The target is a molecular chaperone from an unclassified Anaerocolumna, or possibly one domain of it.

Target sequence: MEEKTLREQQMEALEELDNYLNRLLPAVKSIINELRGEKRADTDELFQAITNGINWTIEVLNRTMEIINESGDAIDKENINIAINKLSISIKEHDDLDKAMVLEKYILPFLSTLKSRIQIVTNIAI

Starting nanobody, numbered sequentially along the chain rather than by an antibody scheme: QVQLQESGGGLVQPGGSLRLSCAASGTSLKNAQIGWYRQAPGKERELVASISPPGSTSYAESVEGRFTISRDNVKNTLYLQMNSLKPEDTAMYYCRDEFDRSWGQGTQVTVSS

In silico complex, binder last:
């Protein structure tokens, strides 16, 4: 069995995350509309799935930050912490409009930037 | 399009075992947050078990210790091993990506003496 280097492990994790973001990003876009409009019976289940996905995304990012930021500061840890704190507050307040705003203005741009950066670092094309 | 097809249900006596399969196409299961759900007649559907992209699993309390979710990334297939089956496990079982909100046909599990 071939042993993988740390960098190889990190690159595999980023490739997995890139593929996962192909599913997470559309889900985030969809739920923003639902939280501002007419919720479906399963909107809250989808929201929970999205928060779980965001947490996993951050876990991978934390293990791979050095690679993500090799060519400059593309992802700022402080901005991530601000976004997560705002999301947590909106959840505690049960405020659907605030949830949608936080997802749209903070979470979605972060995920989009991260996906673009991952593709650059891993040389992944569409 | 992502498509998920359930199979492996059937009639079984209490205490028996079944293994459900969920074949996926249009996506790689290693990159999905995916789970098994069930719905008994007249009840709301409930999450039974889920597996995340890195492989972390979660189970409903009513099935923990008896059911095991697993994934075969080569066959792109999700499994639910159900042991020590009880009549209350009788339900239609569905696999579903947690971001996919449509339900397939499911596979029926019936546990009766």
């Amino acid at each position: 069995m071939e042993e993988k280097t740390l960098r190889e492990q990190q690159m595999e994790a980023l490739e997995e995350l890139d593929n996962y973001l192909n599913r997470l990003l559309p889900a985030v876009k969809s739920i923003i509309n639902e939280l501002r409009g007419e919720k479906r019976a399963d909107t809250d289940e989808l929201f929970q799935a999205i928060t779980n996905g965001i947490n996993w995304t951050i876990e991978v990012l934390n293990r791979t930050m050095e690679i993500i930021n090799e060519s400059g500061d593309a992802i700022d840890k402080e901005n991530i912490n601000i976004a997560i704190n705002k999301l947590s507050i909106s959840i505690k307040e049960h405020d659907d409009l605030d949830k949608a705003m936080v997802l749209e203005k903070y979470i979605l741009p972060f995920l989009s930037t991260l996906k673009s950066r991952i593709q650059i670092v891993t040389n992944i094309a569409i | 399009q992502v498509q998920l097809q359930e199979s492996g249900g059937g009639l079984v006596q209490p205490g028996g075992s079944l293994r459900l399969s969920c074949a996926a196409s249009g996506t790689s299961l290693k990159n999905a947050q995916i789970g098994w759900y069930r719905q008994a007649p007249g009840k709301e559907r409930e999450l039974v078990a889920s597996i995340s992209p890195p492989g972390s699993t979660s189970y409903a309390e009513s099935v923990e210790g008896r059911f095991t979710i697993s994934r075969d990334n080569v066959k792109n297939t999700l499994y639910l091993q159900m042991n020590s089956l009880k009549p209350e496990d009788t339900a239609m079982y569905y696999c579903r990506d947690e971001f996919d909100r449509s339900w397939g046909q499911g596979t029926q599990v019936t546990v009766s003496s």

All structures and changes in binding described here are computed predictions that have not been tested by experiment.

The first mutant, R101V, weakened the modelled interaction relative to the starting nanobody, which served as the template. In the binder's CDR3, R101 had formed salt bridges with target E34 and D42 and rested against R40 and L46, despite sharing the charge of R40. Valine is short and neutral, so it probably left those acids without a partner. The mutant could not be placed reliably on the target.

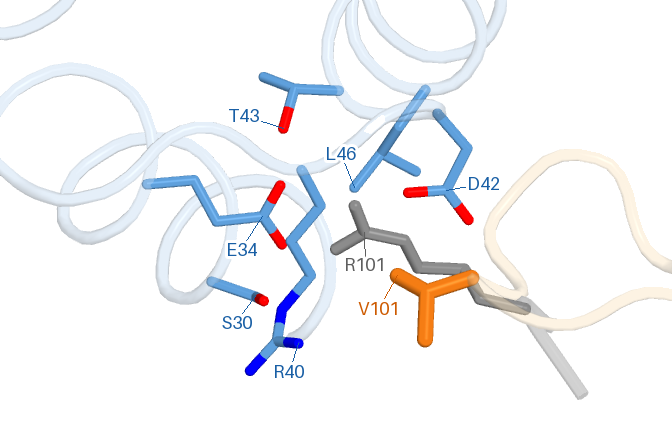
R101V, with the old side chain in gray, the new one in orange and target residues, including E34, R40, D42 and L46, in blue. The close-ups each come from a single predicted structure, whose polar contacts are dashed; a bond that most other predictions lack is treated as absent in the text.

With P53Y/E98D/R101S, the modelled interaction also became weaker, and the binding mode was uncertain. The mutations replaced a compact CDR2 proline lying against target Y20 and W56, shortened the CDR3 glutamate touching target A49, and removed the charge at position 101. The last could have been enough, but their effects were not separated.

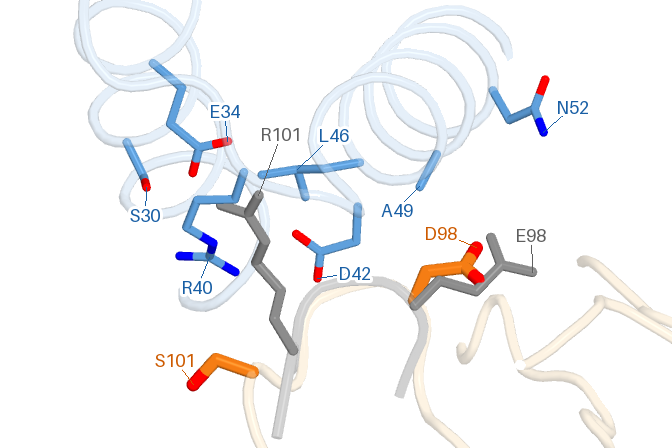
R101S and E98D, shown with target E34, D42, L46 and A49.

N31S/P54E/R101W gave a weaker modelled interaction, again without a dependable pose. In the template, N31 of CDR1 touched target N19 and P54 of CDR2 touched target W56. Tryptophan at 101 offered ample surface but no charge to pair with E34 and D42, a plausible cost alongside those of the other mutations.

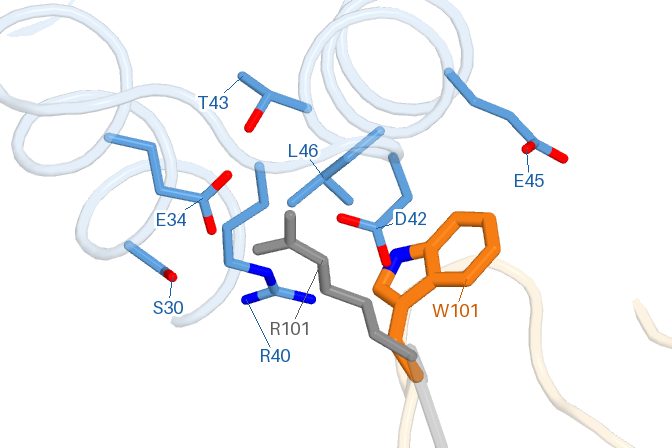
R101W amid target E34, R40, D42 and L46.

P54V left the modelled interaction essentially unchanged. Valine lay against target W56 as proline had, suggesting that either small nonpolar side chain could cover this part of the indole ring. The template kept its proline.

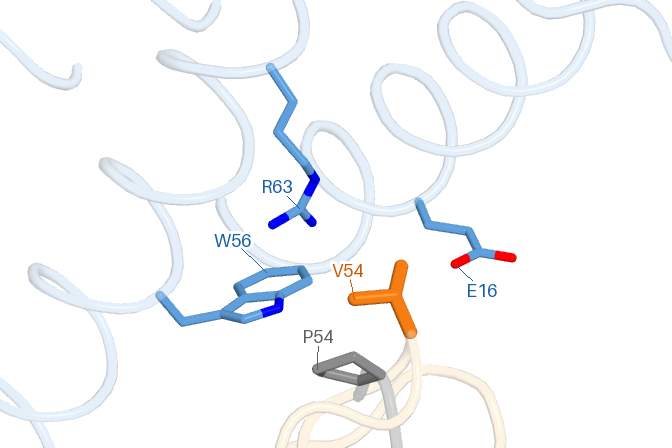
P54V with target E16, W56 and R63.

The modelled interaction weakened with Q33I/F99N/D100K, for which no convincing arrangement emerged. Binder F99 had nestled among Y20, R23, L24, A27, A49 and I50 on the target's helices, a largely nonpolar site that a small, polar asparagine would be expected to fill poorly. The mutant also replaced Q33, which grazed target Y20 and N52, and put a positive charge near target R23, so phenylalanine's share of the loss was unknown.

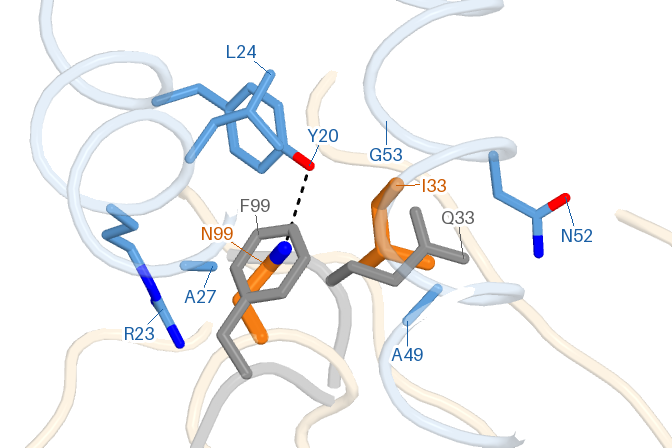
F99N and Q33I, with target Y20, R23, L24, A27, A49 and N52.

N31D made no appreciable difference to the modelled interaction and was not retained. Aspartate, nearly identical in shape to asparagine, preserved the contact with target N19, and its charge brought no evident benefit.

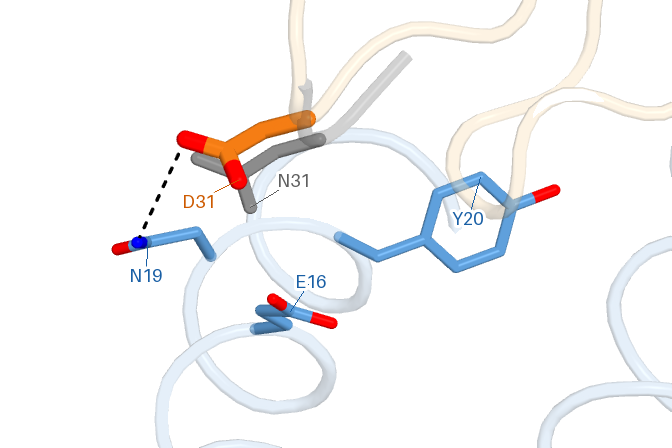
N31D beside target E16, N19 and Y20.

R101K weakened the modelled interaction and left the nanobody's position in doubt. Lysine kept the positive charge, so charge alone appeared insufficient. Arginine's longer reach and broad, flat guanidinium group were probably better suited to engaging target E34 and D42 together.

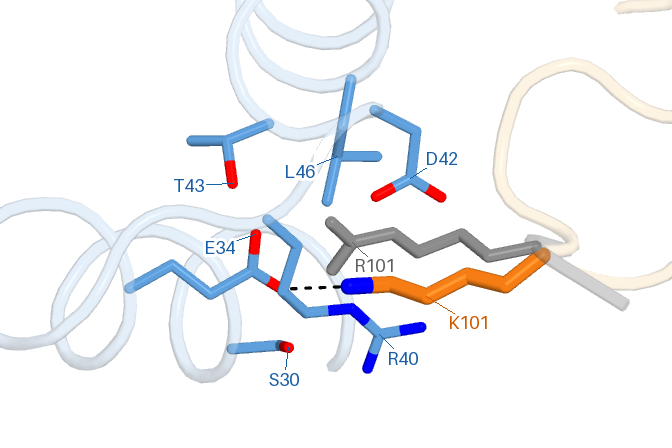
R101K with target E34, R40, D42 and L46.

A32S made the modelled interaction stronger. The CDR1 alanine had no consistent contact with the target, whereas serine formed a hydrogen bond to target R23. The added hydroxyl seemed to supply a polar partner while demanding little extra room. This mutant became the template.

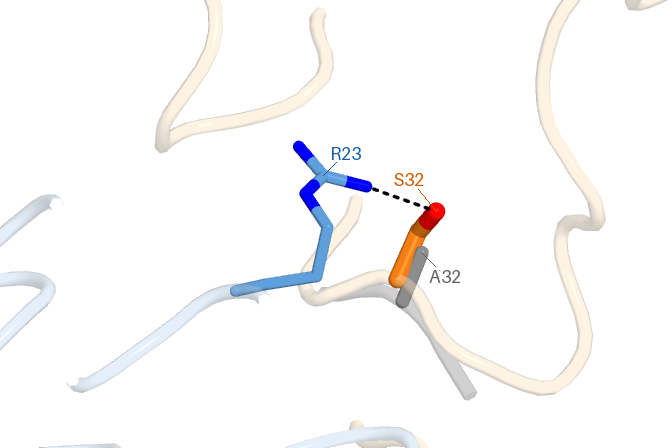
A32S next to target R23.

R96G/F99L/R101E produced a much weaker modelled interaction with no well-defined pose. Binder R96 had formed salt bridges with target D42 and E45, which glycine could not make. Leucine reduced the side chain in the nonpolar site, and glutamate at 101 would have faced the acids that arginine had paired with. Lost attraction, new repulsion and poorer filling may all have contributed.

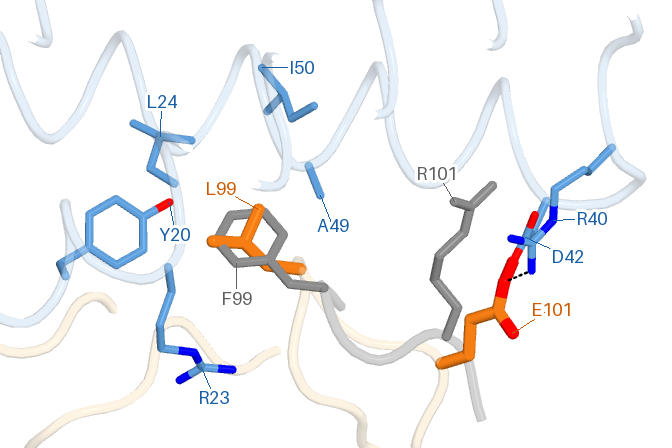
F99L and R101E, shown with target Y20, R23, L24, D42, A49 and I50.

The modelled interaction was weaker for D100T, whose placement was unreliable. Binder D100 had only brushed target R23, so direct contacts did not explain the result. Its negative charge may have helped at a distance, or the aspartate may have supported the shape of CDR3.

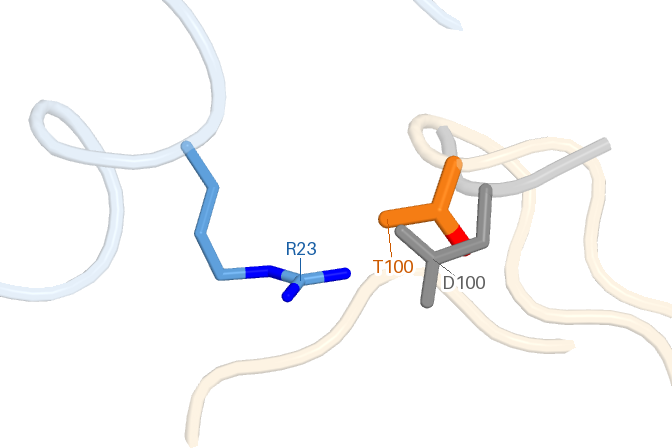
D100T near target R23.

S56Y had little effect on the modelled interaction. At this CDR2 position, tyrosine touched target W56 just as serine had, and the larger ring found no additional partner. The template was kept.

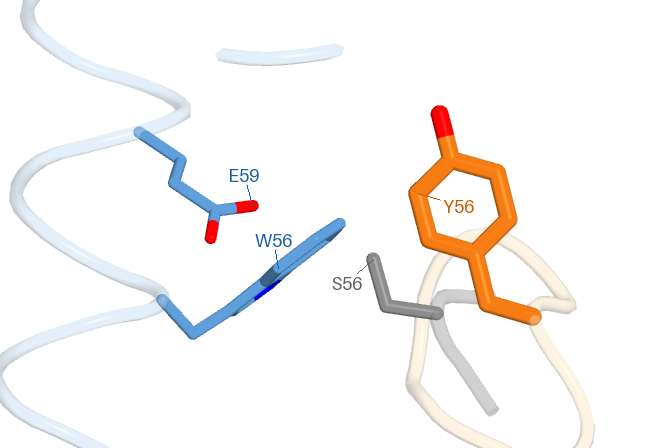
Binder mutation S56Y with target W56 and E59.

For N31Y/Q33S/D100E, the modelled interaction stayed about level. Tyrosine extended the contact at position 31 from target N19 to E16, while serine gave up the light contacts of Q33 with target Y20, N52 and W56. Glutamate kept the negative charge at 100 and still skimmed R23. Small gains and losses may have cancelled, and none of these mutations was adopted.

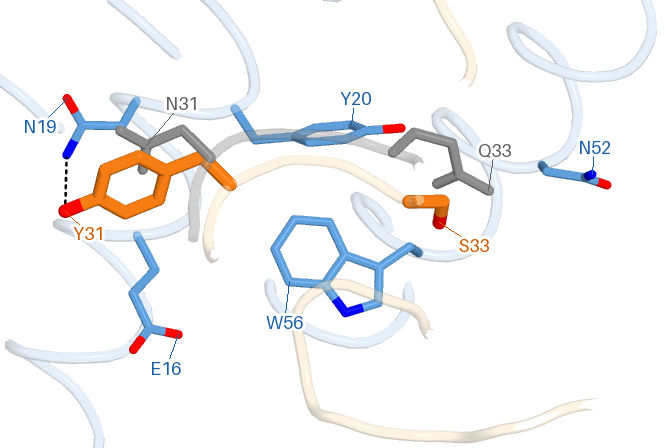
N31Y and Q33S, with target E16, N19, Y20, N52 and W56.

S32Y/E98I/R101E greatly weakened the modelled interaction, and no trustworthy complex was obtained. The mutant exchanged the serine bonded to target R23 for a bulky ring, replaced the glutamate against A49, and reversed the charge facing E34 and D42. That reversal was a likely contributor, although it was not tested alone.

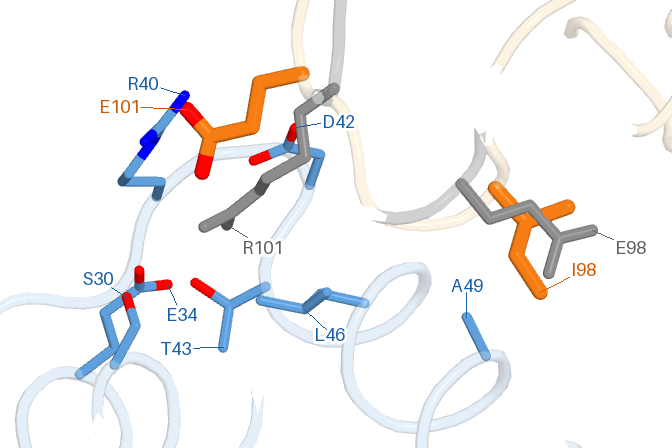
R101E and E98I laid onto the template's pose, with target E34, R40, D42 and A49.

With N31Y/S52L/P54A, the modelled interaction became much stronger. Binder Y31 lay against target E16 and N19. In CDR2, leucine at 52 contacted both target Y20 and W56, where serine had reached only W56, and A54 lightly touched E16 and W56. Binder Q33, though not mutated, gained hydrogen bonds to Y20 and the backbone of A49 and settled against A49. Salt bridges from binder R96 to target E45 and from binder D97 to target R23 were lost.

Leucine's nonpolar surface against the aromatic rings offered an attractive explanation, especially as N31Y had appeared earlier in a neutral combination, but no mutant isolated it. All three mutations entered the template.

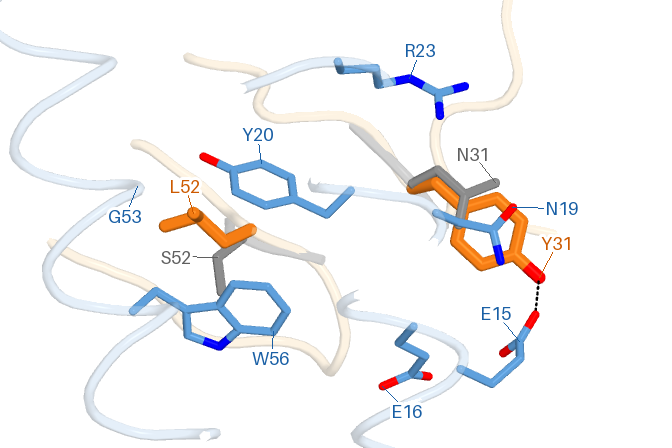
Binder mutations N31Y and S52L, with target E16, N19, Y20 and W56.

P53F/S56W/E98H made the modelled interaction much weaker. The new rings found plenty to touch: F53 spread from target Y20 and W56 to A13, E16, L17 and V60, the binder's new tryptophan met A13, V60 and R63, and H98 hydrogen-bonded to Y20 and the A49 backbone. However, the nanobody shifted, and the hydrogen bonds made by its S32 and Q33 disappeared. The added bulk seemed to have displaced a better-fitting arrangement.

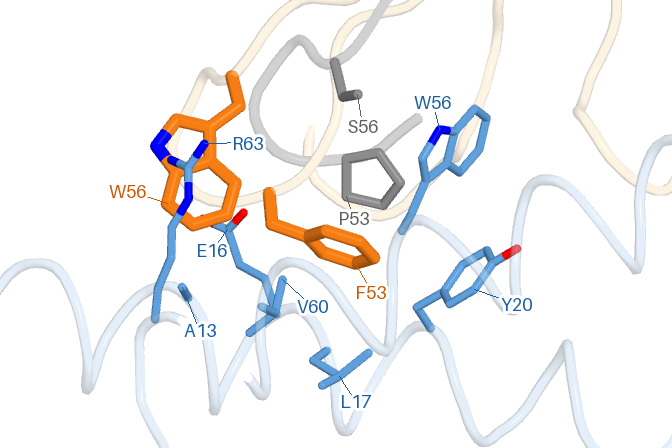
Binder mutations P53F and S56W, with target A13, L17, Y20, W56, V60 and R63.

The modelled interaction was about the same after K30R. The CDR1 lysine had scarcely reached target E16, whereas arginine formed a salt bridge with it. Such a pair may gain little if water competes for both charges. Lysine remained in the template.

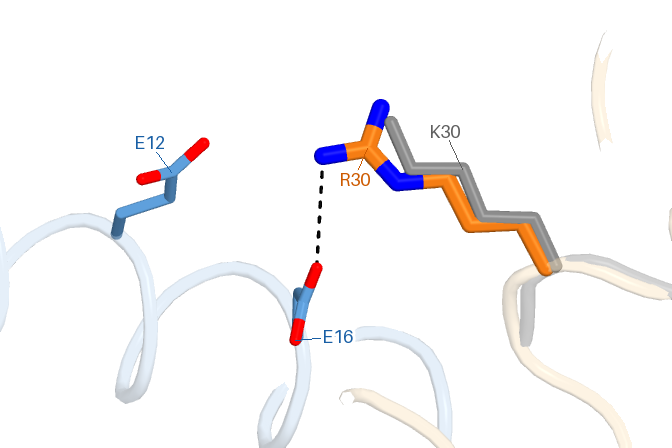
Binder mutation K30R with target E12 and E16.

S56Y, tried on the updated template, again left the modelled interaction largely unaltered. Where serine had only grazed target W56 and E59, tyrosine rested on both and hydrogen-bonded to E59. The bond between binder S32 and target R23 was lost, possibly offsetting the gain, and the mutation was not carried forward.

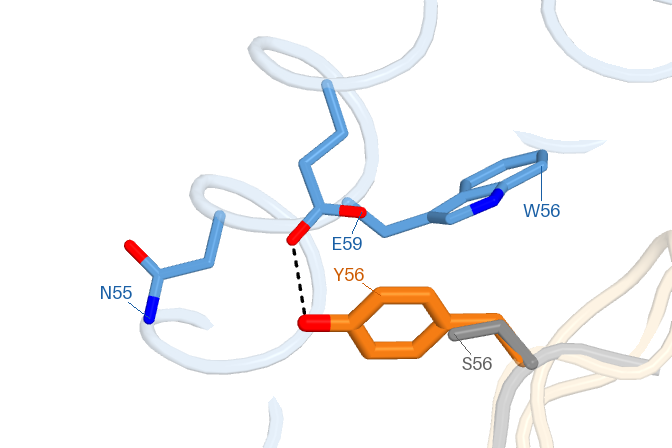
Binder mutation S56Y beside target N55, W56 and E59.

A much weaker modelled interaction followed S28Q/S56Q/R101N. The glutamines made the same faint contacts as the serines they replaced, with target R23 from position 28 and with W56 and E59 from position 56. Asparagine at 101 barely reached D42, giving up arginine's salt bridges and its packing against R40 and L46. This was the likeliest cause, and a restored salt bridge from binder D97 to R23 did not compensate.

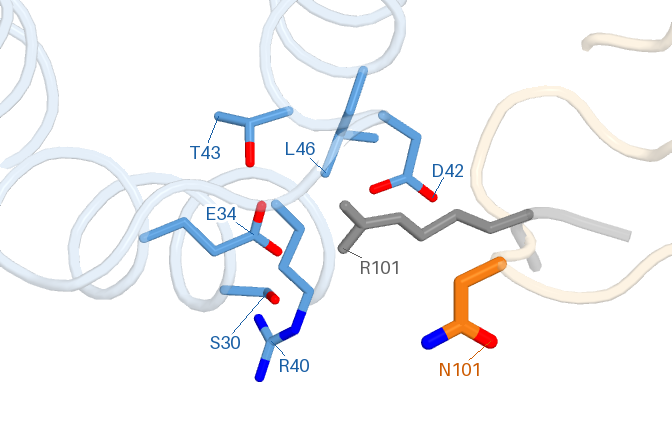
R101N with target E34, R40, D42 and L46.

Y31I/A54P/R96Y neither strengthened nor weakened the modelled interaction noticeably. Position 31 traded its contacts with target E16 and N19 for a backbone hydrogen bond to R23, and proline at 54 lay against target W56. Binder Y96 replaced the salt bridge to D42 with a hydrogen bond and packed against D42 and E45. Among other rearrangements, binder S32 lost its bond to R23 and P53 its contact with W56. The exchanges appeared to balance, and the template stood.

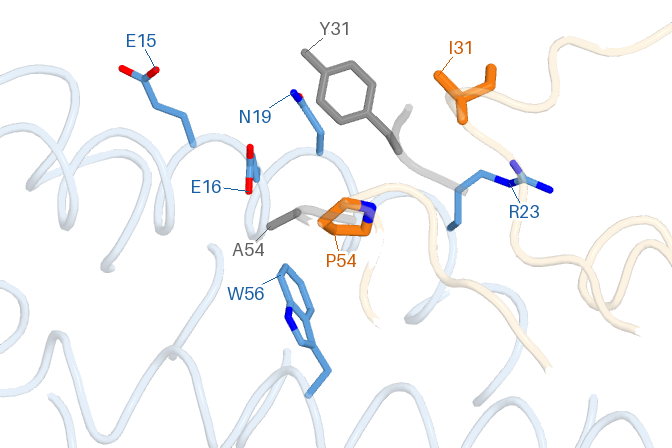
Y31I and A54P, with target E16, N19, R23 and W56.

The best design therefore carried N31Y/A32S/S52L/P54A. Its modelled interaction was much stronger than that of the starting nanobody, although confidence in the predicted interface was only moderate.

Final sequence: QVQLQESGGGLVQPGGSLRLSCAASGTSLKYSQIGWYRQAPGKERELVASILPAGSTSYAESVEGRFTISRDNVKNTLYLQMNSLKPEDTAMYYCRDEFDRSWGQGTQVTVSS

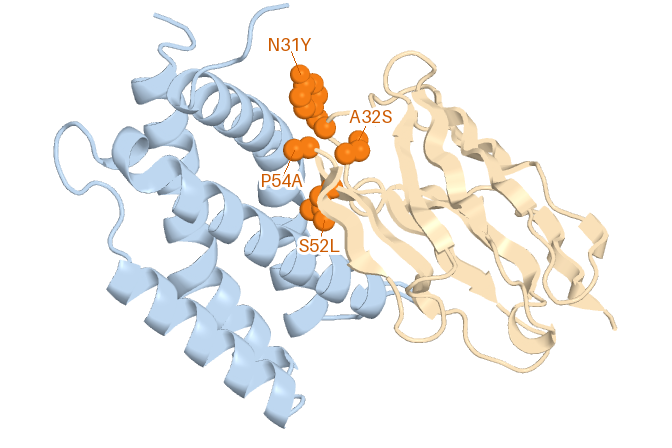
The final complex, with the target in pale blue, the binder in pale orange and the side chains that differ from the start as orange spheres.

For this target, the predictions favor a CDR3 with arginine at 101 to engage target E34 and D42. Every mutant lacking it had a weaker modelled interaction, even the one with lysine. They also support a large nonpolar ring at 99 for the site lined by target Y20, L24, A27, L46, A49 and I50, though F99 was never changed alone. An acid appears preferable at 100, whereas position 96 tolerated tyrosine in one combination.

In CDR1, the predictions favor serine at 32 near target R23, although its hydrogen bond was not always present in designs of similar predicted strength. Glutamine at 33 can bond to target Y20 and the A49 backbone, and position 31 seems permissive. In CDR2, the favored arrangement sets leucine at 52 and proline at 53 against target Y20 and W56, with a small nonpolar residue at 54. The changes to avoid are replacing R101, shrinking F99, and crowding positions 53, 56 and 98 with rings all at once. Extra contacts from binder positions 30 and 56 brought no predicted gain on their own.